Student: The target is the Fe(3+) ions import ATP-binding protein FbpC, from bacteria.

Target sequence: MNHTIEVKNVYKSFKNIEVLHDVSLQADKGSICGIIGRNGSGKTVLFKCICGFLQTDRGEIQIEGKAVGRDKSTLSNLGIIIESPGFLRHYSGYKNLGFLMGLNGKPDREKINDVLDLVGLAEQKNKKVGKYSMGMRQRLGIAQAIMEDQNILILDEPMNGLDNQGVEDMRQLLLKLKEKGNTILLASHNQEDIRQLCDSVYEMDLGRIQRK

Starting minibinder: DELAELLRFARFLKSNLPIRGLRDEDPDSFIGKMRRRIDRWERAFEDGDMSEEVREKVKDEAEEMLDMLEERMR

Predicted structure:
């Protein structure tokens, strides 16, 4: 099976307001698939449907051949940034990651330290998140999305809040993850991110999608 | 606002349970207890039932959950 993520003819409405209309896309294994579009075009709702946070009205979504949204279906190995993560302001970045990793069992301290170093937060790991800049919170969000060796990443505007050096650091990180075989679905309004990172591109407008 | 922070945290944890494959069907397990508490908190918030007594109970339950998560980090 060549497609890690398959979205087939998906529709979604809220209180009779249609947000997704006949949306289809495919993300190949080991590639970066970009979605461009204006705010309000449906990108976030689509990502929520792909992650199983929202149930579609029609159509089907598969991840690694498994249907999303069926009863008792379990998604695994997804690293996700959708909207602002709900980190605890009074706890450090290190502890916030430990809480999330602790959902699966005993947190791996070395892994937490490694991922914080990877995103450039090693020297601020014990600083309370409430004192983090927007860029530091975004780096922590990326860290939580990759800290458990997730092989599929679904990233909604992951560069927001980063300075120029931070954006370049994250581009290199995403390319490295792709080289390791990760599949990445990326939403961005920044054309340079799309041009530098993406193997395939879809454009979303008014709830409709088209391959570019 | 402490309660707003707890709600954001609860929503964030809830979103992480299914994507980490944690649909534990044992209601007395750590994950089962966590899911039920978060579901109760969200229902109370959506219904506007955030009296002083409900807020205190949510804070107590959230502290217990955080203590359990911190213990896992030891």
């Amino acid at each position: 099976m060549n497609h890690t993520i398959e979205v087939k003819n998906v529709y979604k409405s809220f209180k009779n307001i249609e947000v997704l209309h006949d949306v289809s896309l495919q993300a190949d294994k080991g590639s970066i698939c970009g979605i461009i579009g204006r705010n309000g075009s449906g990108k976030t709702v689509l990502f929520k449907c792909i992650c199983g946070f929202l149930q579609t009205d029609r159509g089907e979504i598969q991840i690694e051949g498994k249907a999303v949204g069926r009863d008792k279906s379990t998604l695994s190995n997804l690293g996700i940034i959708i909207e602002s993560p709900g980190f605890l302001r009074h706890y450090s970045g290190y502890k916030n990651l430990g809480f999330l990793m602790g959902l699966n069992g005993k947190p791996d301290r070395e892994k937490i330290n490694d991922v914080l170093d990877l995103v450039g937060l090693a020297e601020q790991k014990n600083k309370k998140v409430g004192k983090y800049s927007m860029g530091m919170r975004q780096r922590l969000g990326i860290a939580q999305a990759i800290m458990e060796d997730q092989n599929i990443l679904i990233l909604d505007e992951p560069m927001n809040g980063l300075d120029n050096q931070g954006v370049e650091d994250m581009r290199q990180l995403l390319l490295k993850l792709k080289e390791k075989g990760n599949t990445i679905l990326l939403a961005s309004h920044n054309q340079e991110d799309i041009r530098q990172l993406c193997d395939s591109v879809y454009e979303m407008d008014l709830g409709r999608i088209q391959r570019k | 606002d402490e309660l707003a922070e707890l709600l954001r945290f609860a929503r964030f944890l809830k979103s992480n349970l299914p994507i980490r494959g944690l649909r534990d069907e044992d209601p007395d397990s750590f994950i089962g207890k966590m899911r039920r508490r978060i579901d109760r908190w969200e229902r109370a918030f959506e219904d506007g039932d955030m009296s002083e007594e409900v807020r205190e109970k949510v804070k107590d339950e959230a502290e217990e959950m955080l203590d359990m998560l911190e213990e896992r980090m030891r």

Tutor: All the structures and binding effects we discuss are computed, and none is measured.

Student: What does R20→A, in the binder's first helix, do?

Tutor: It gives a predicted loss. R20 forms a salt bridge with the target's E148 and leans against its L103. Alanine is short and uncharged, and keeps no stable contact, so the missing reach and charge probably both matter.

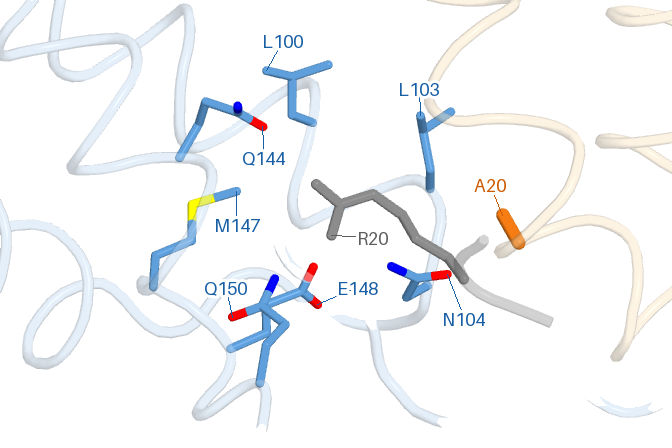
R20→A is shown near target L103 and E148, with the old side chain gray, the new one orange and target residues blue. The close-ups each come from a single predicted structure, whose polar contacts are dashed; the text follows the consensus of the predictions, so the two can differ.

Student: And E5→V, earlier in that helix?

Tutor: That is also a predicted loss. E5 rests against target L88 and R89 and hydrogen-bonds to the backbone of R89. Valine's side chain cannot hydrogen-bond, and it makes no lasting contact in exchange.

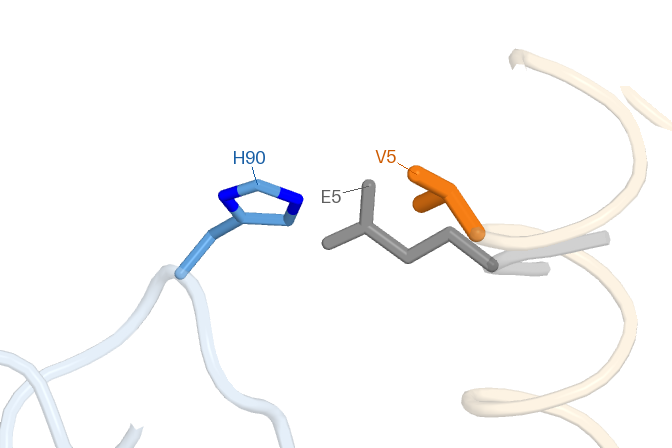
E5→V is shown near target H90, with the old binder laid onto the new pose.

Student: How does F12→V fare, still in the first helix?

Tutor: The prediction is a loss. The ring of F12 spans target P85, G86, F87, L100 and Q144, while valine reaches only G86 and L100. It is still hydrophobic, but apparently too small to cover this patch.

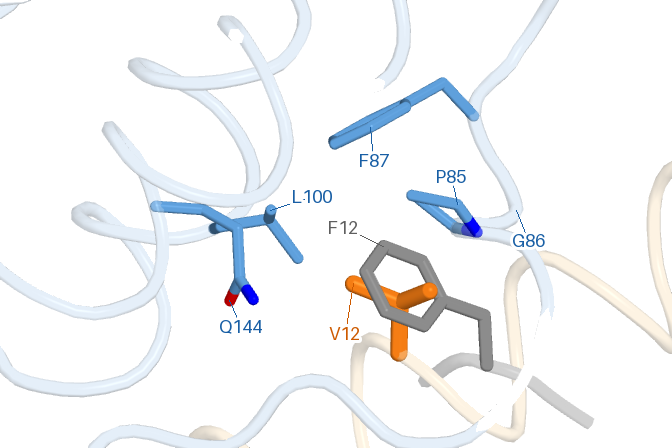
F12→V is shown with target P85, G86, F87, L100 and Q144.

Student: What about reversing a charge with R20→E?

Tutor: A predicted loss follows, and the mutant cannot be placed reliably on the target. An acid where arginine pairs with the target's E148 could repel it, but that is an inference without a dependable structure.

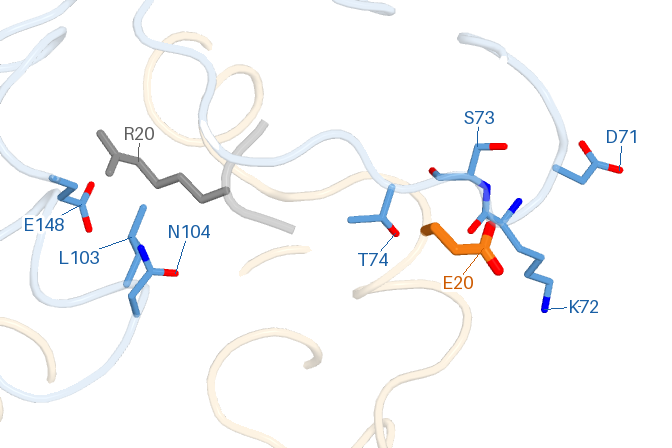
R20→E is shown near target K72, L103 and E148, with the mutant laid onto the earlier design's pose.

Student: Next is S15→I, in the first helix.

Tutor: Predicted binding is essentially unchanged. Serine and isoleucine both touch the target's F53, so the extra hydrophobic bulk seems to add little. The starting design remains the current lead.

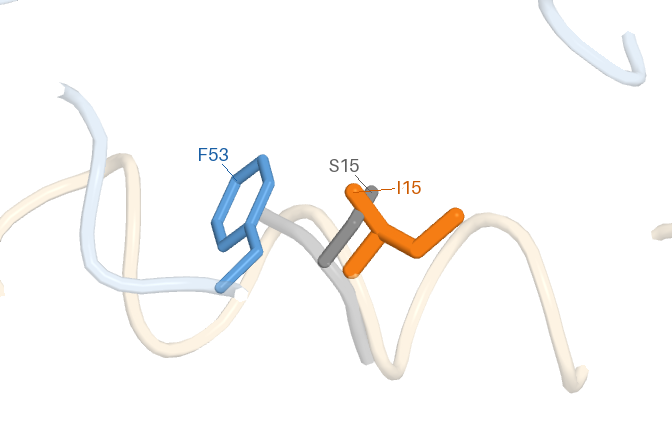
S15→I is shown beside target F53.

Student: What happens with L66→I, in the third helix?

Tutor: It brings a predicted gain and becomes the current lead. Both side chains lie against target L88, Y91 and F99, a patch suited to hydrophobic residues. Elsewhere, binder I31 picks up target L103, and binder I19 loses target F53. Isoleucine branches closer to the backbone and may fit better, but the contacts do not explain the gain.

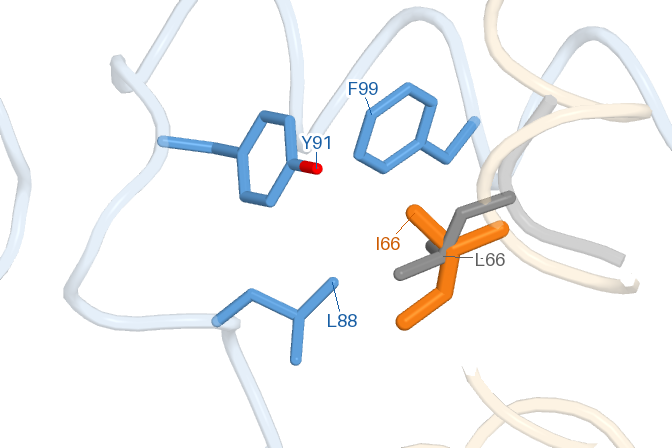
L66→I is shown with target L88, Y91 and F99.

Student: With I66 in place, what does F12→N do?

Tutor: It registers a predicted loss. Asparagine hydrogen-bonds to the backbone of target G86 and touches L100, but gives up the ring's contacts with P85, F87 and Q144. As with valine, a smaller side chain covers less of the patch, and the new bond apparently cannot compensate.

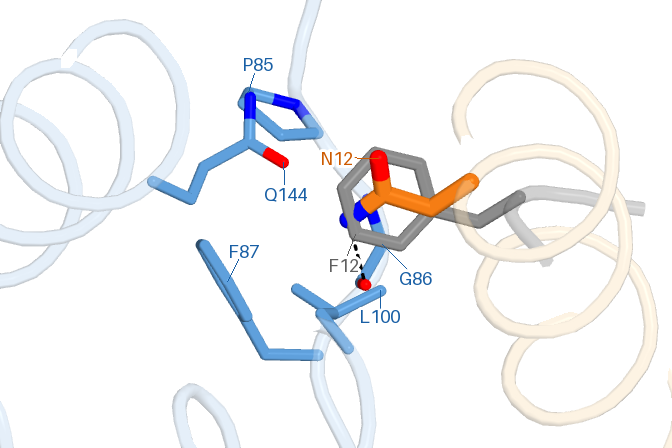
F12→N is shown with target P85, G86, F87, L100 and Q144.

Student: And R20→Q?

Tutor: Here the predicted loss is large. In the current lead, R20 touches target L100 and pairs with E148. Glutamine holds neither, the binder shifts, and its I19 comes away from target L78 and I80. All the replacements tried here remove the positive charge, which suggests that the salt bridge helps anchor this region.

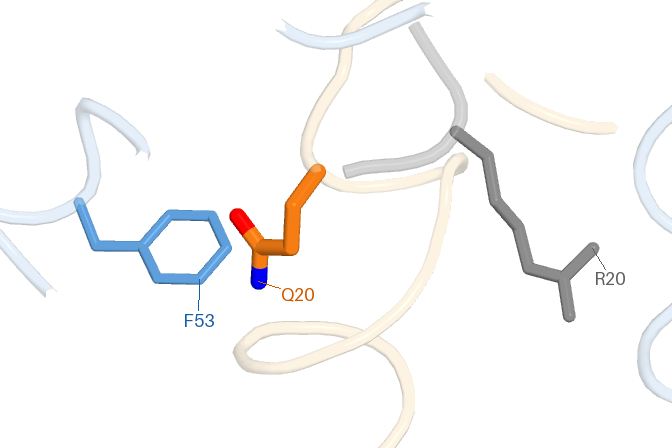
R20→Q is shown near target F53, with the old binder laid onto the new pose.

Student: How does E5→N compare with the current lead?

Tutor: It comes out as a predicted loss. Asparagine hydrogen-bonds to the backbone of target F87 and R89 and still touches R89, but no longer L88. Hydrogen bonding alone therefore seems insufficient. Both valine and asparagine lack glutamate's length and its negative charge near R89, and either could matter.

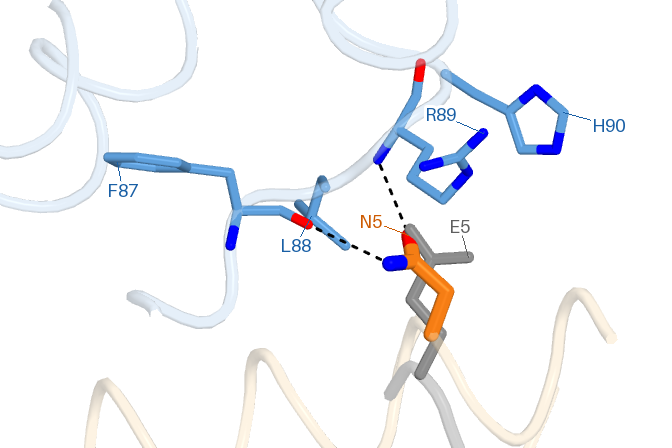
E5→N is shown with target F87, L88, R89 and H90.

Student: What about L69→Y, in the third helix?

Tutor: That mutant shows a large predicted loss. L69 sits against the target's F99, whereas with tyrosine no trustworthy binding arrangement emerges. The bigger ring and its hydroxyl may be hard to accommodate, though no reliable contacts confirm this.

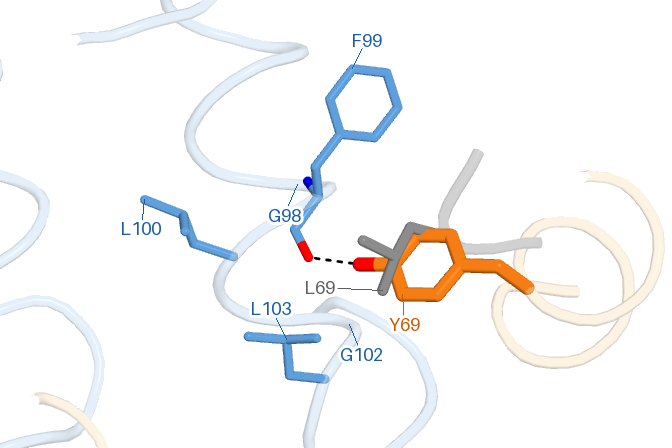
L69→Y is shown near target G98, F99, G102 and L103.

Student: And I31→W, in the second helix?

Tutor: The result is a predicted loss. I31 touches target L103. Tryptophan keeps that contact, adds G102 and hydrogen-bonds to the backbone of L103, but binder M34 loses its own contact with L103. The large ring may be displacing a useful neighbour.

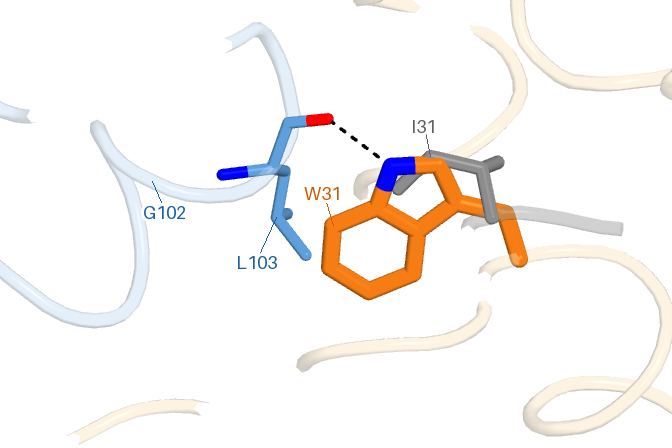
I31→W is shown with target G102 and L103.

Student: What does M73→F do at the end of the third helix?

Tutor: It causes a large predicted loss. M73 nestles among target Y94, K95, G98 and F99, with a backbone hydrogen bond to R109. Phenylalanine keeps most of this and reaches P107 and I112, but loses F99. Binder F9 also loses F99, and the salt bridge from binder E70 to target K95 disappears. A rigid ring probably disturbs a fit that flexible methionine allows.

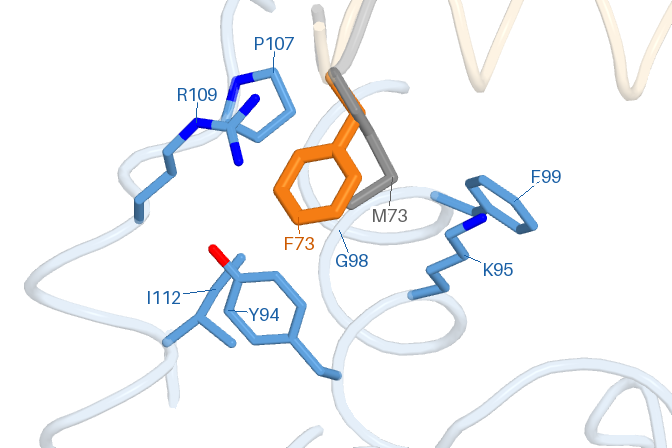
M73→F is shown with target Y94, K95, G98, F99, P107, R109 and I112.

Student: Back in the first helix, how does P18→H fare?

Tutor: This one is a predicted gain, and the current lead now carries H18 along with I66. Proline only grazes target L75. Histidine hydrogen-bonds to the backbone of target C51 and lies against G52 and F53, while binder I19 regains F53. A ring that can also hydrogen-bond seems well suited to this mix of backbone and aromatic surface. Removing a proline may help the helix too.

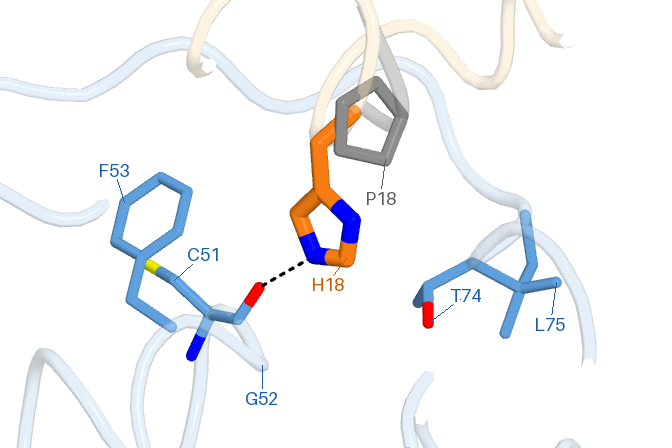
P18→H is shown with target C51, G52, F53 and L75.

Student: What about N16→H, nearby?

Tutor: The prediction hardly moves, so N16 stays. Asparagine only brushes target L100, L103 and Q144. Histidine settles against L100 and L103 and hydrogen-bonds to E148, but binder R20 loses its hydrogen bond to the backbone of L100. These changes may cancel out.

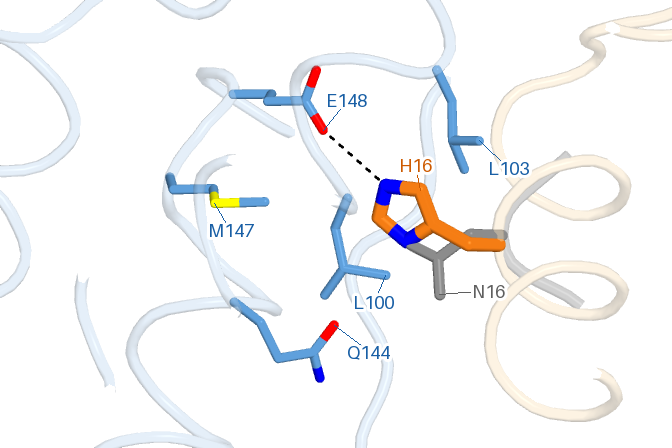
N16→H is shown with target L100, L103, Q144 and E148.

Student: And I19→L, in the same helix?

Tutor: It is about neutral in the prediction, and I19 is kept. Both residues contact target F53, L78 and I80, so this hydrophobic patch appears to accept either shape. The mutant's added backbone hydrogen bond with target S76 brings no clear benefit.

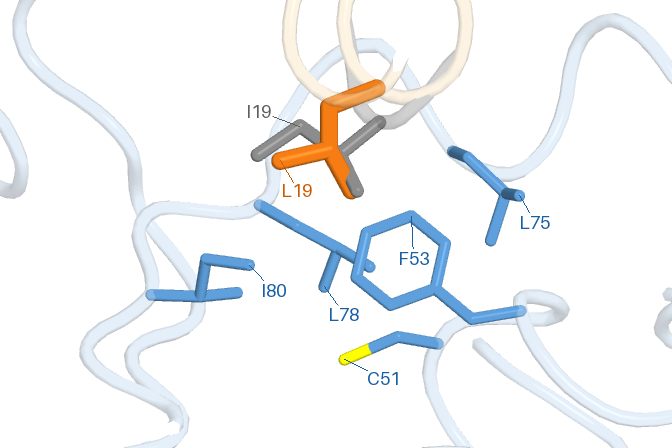
I19→L is shown with target F53, L78 and I80.

Student: What does S15→T do?

Tutor: Predicted binding stays about level, so the current lead stands. Threonine touches target F53, as serine and isoleucine do, suggesting a tolerant position.

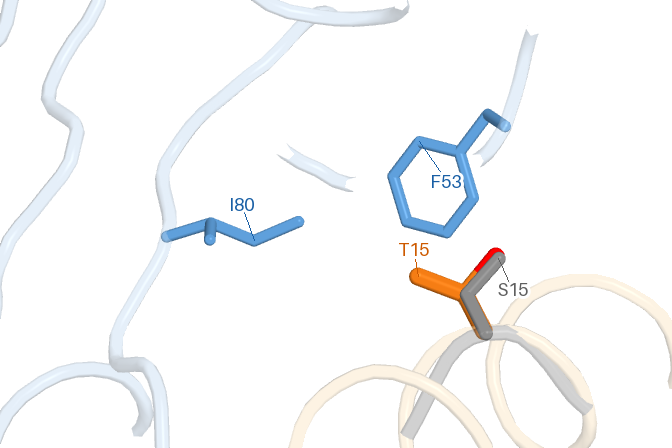
S15→T is shown with target F53 and I80.

Student: Which design is best overall?

Tutor: The one carrying L66→I + P18→H, which shows a large predicted gain over the start and a confidently modelled interface.

Final sequence: DELAELLRFARFLKSNLHIRGLRDEDPDSFIGKMRRRIDRWERAFEDGDMSEEVREKVKDEAEEMIDMLEERMR

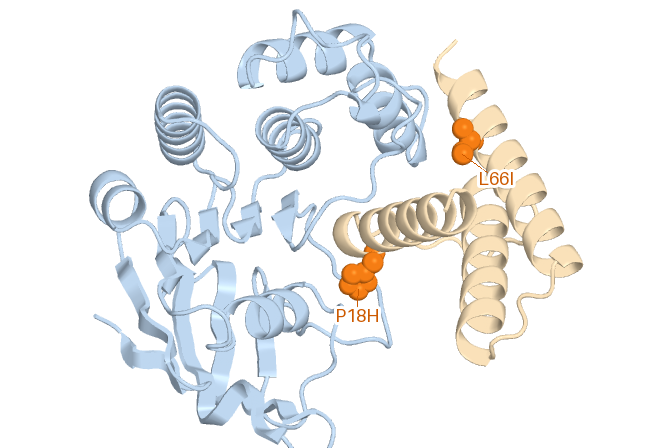
The whole final complex is shown with the target pale blue, the binder pale orange and the side chains from L66→I + P18→H as orange spheres.

Student: So what does this target want from a binder?

Tutor: The predictions favor hydrophobic side chains sized to their sites. On the binder's first helix, that means an aromatic ring at 12 across target P85 to F87 and L100, and isoleucine or leucine at 19 against target F53, L78 and I80. On the third helix, they favor I66, L69 and flexible M73 around the target's F99.

The favored polar residues are binder R20 paired with target E148, binder E5 beside target R89, and binder H18 at the backbone of target C51. Binder positions 15 and 16 tolerate the replacements tried.

The predictions argue against shrinking binder F12, removing the charge at 5 or 20, and putting bulky rings at 31, 69 or 73. Added contacts do not ensure a predicted gain, particularly when a neighbour loses its own.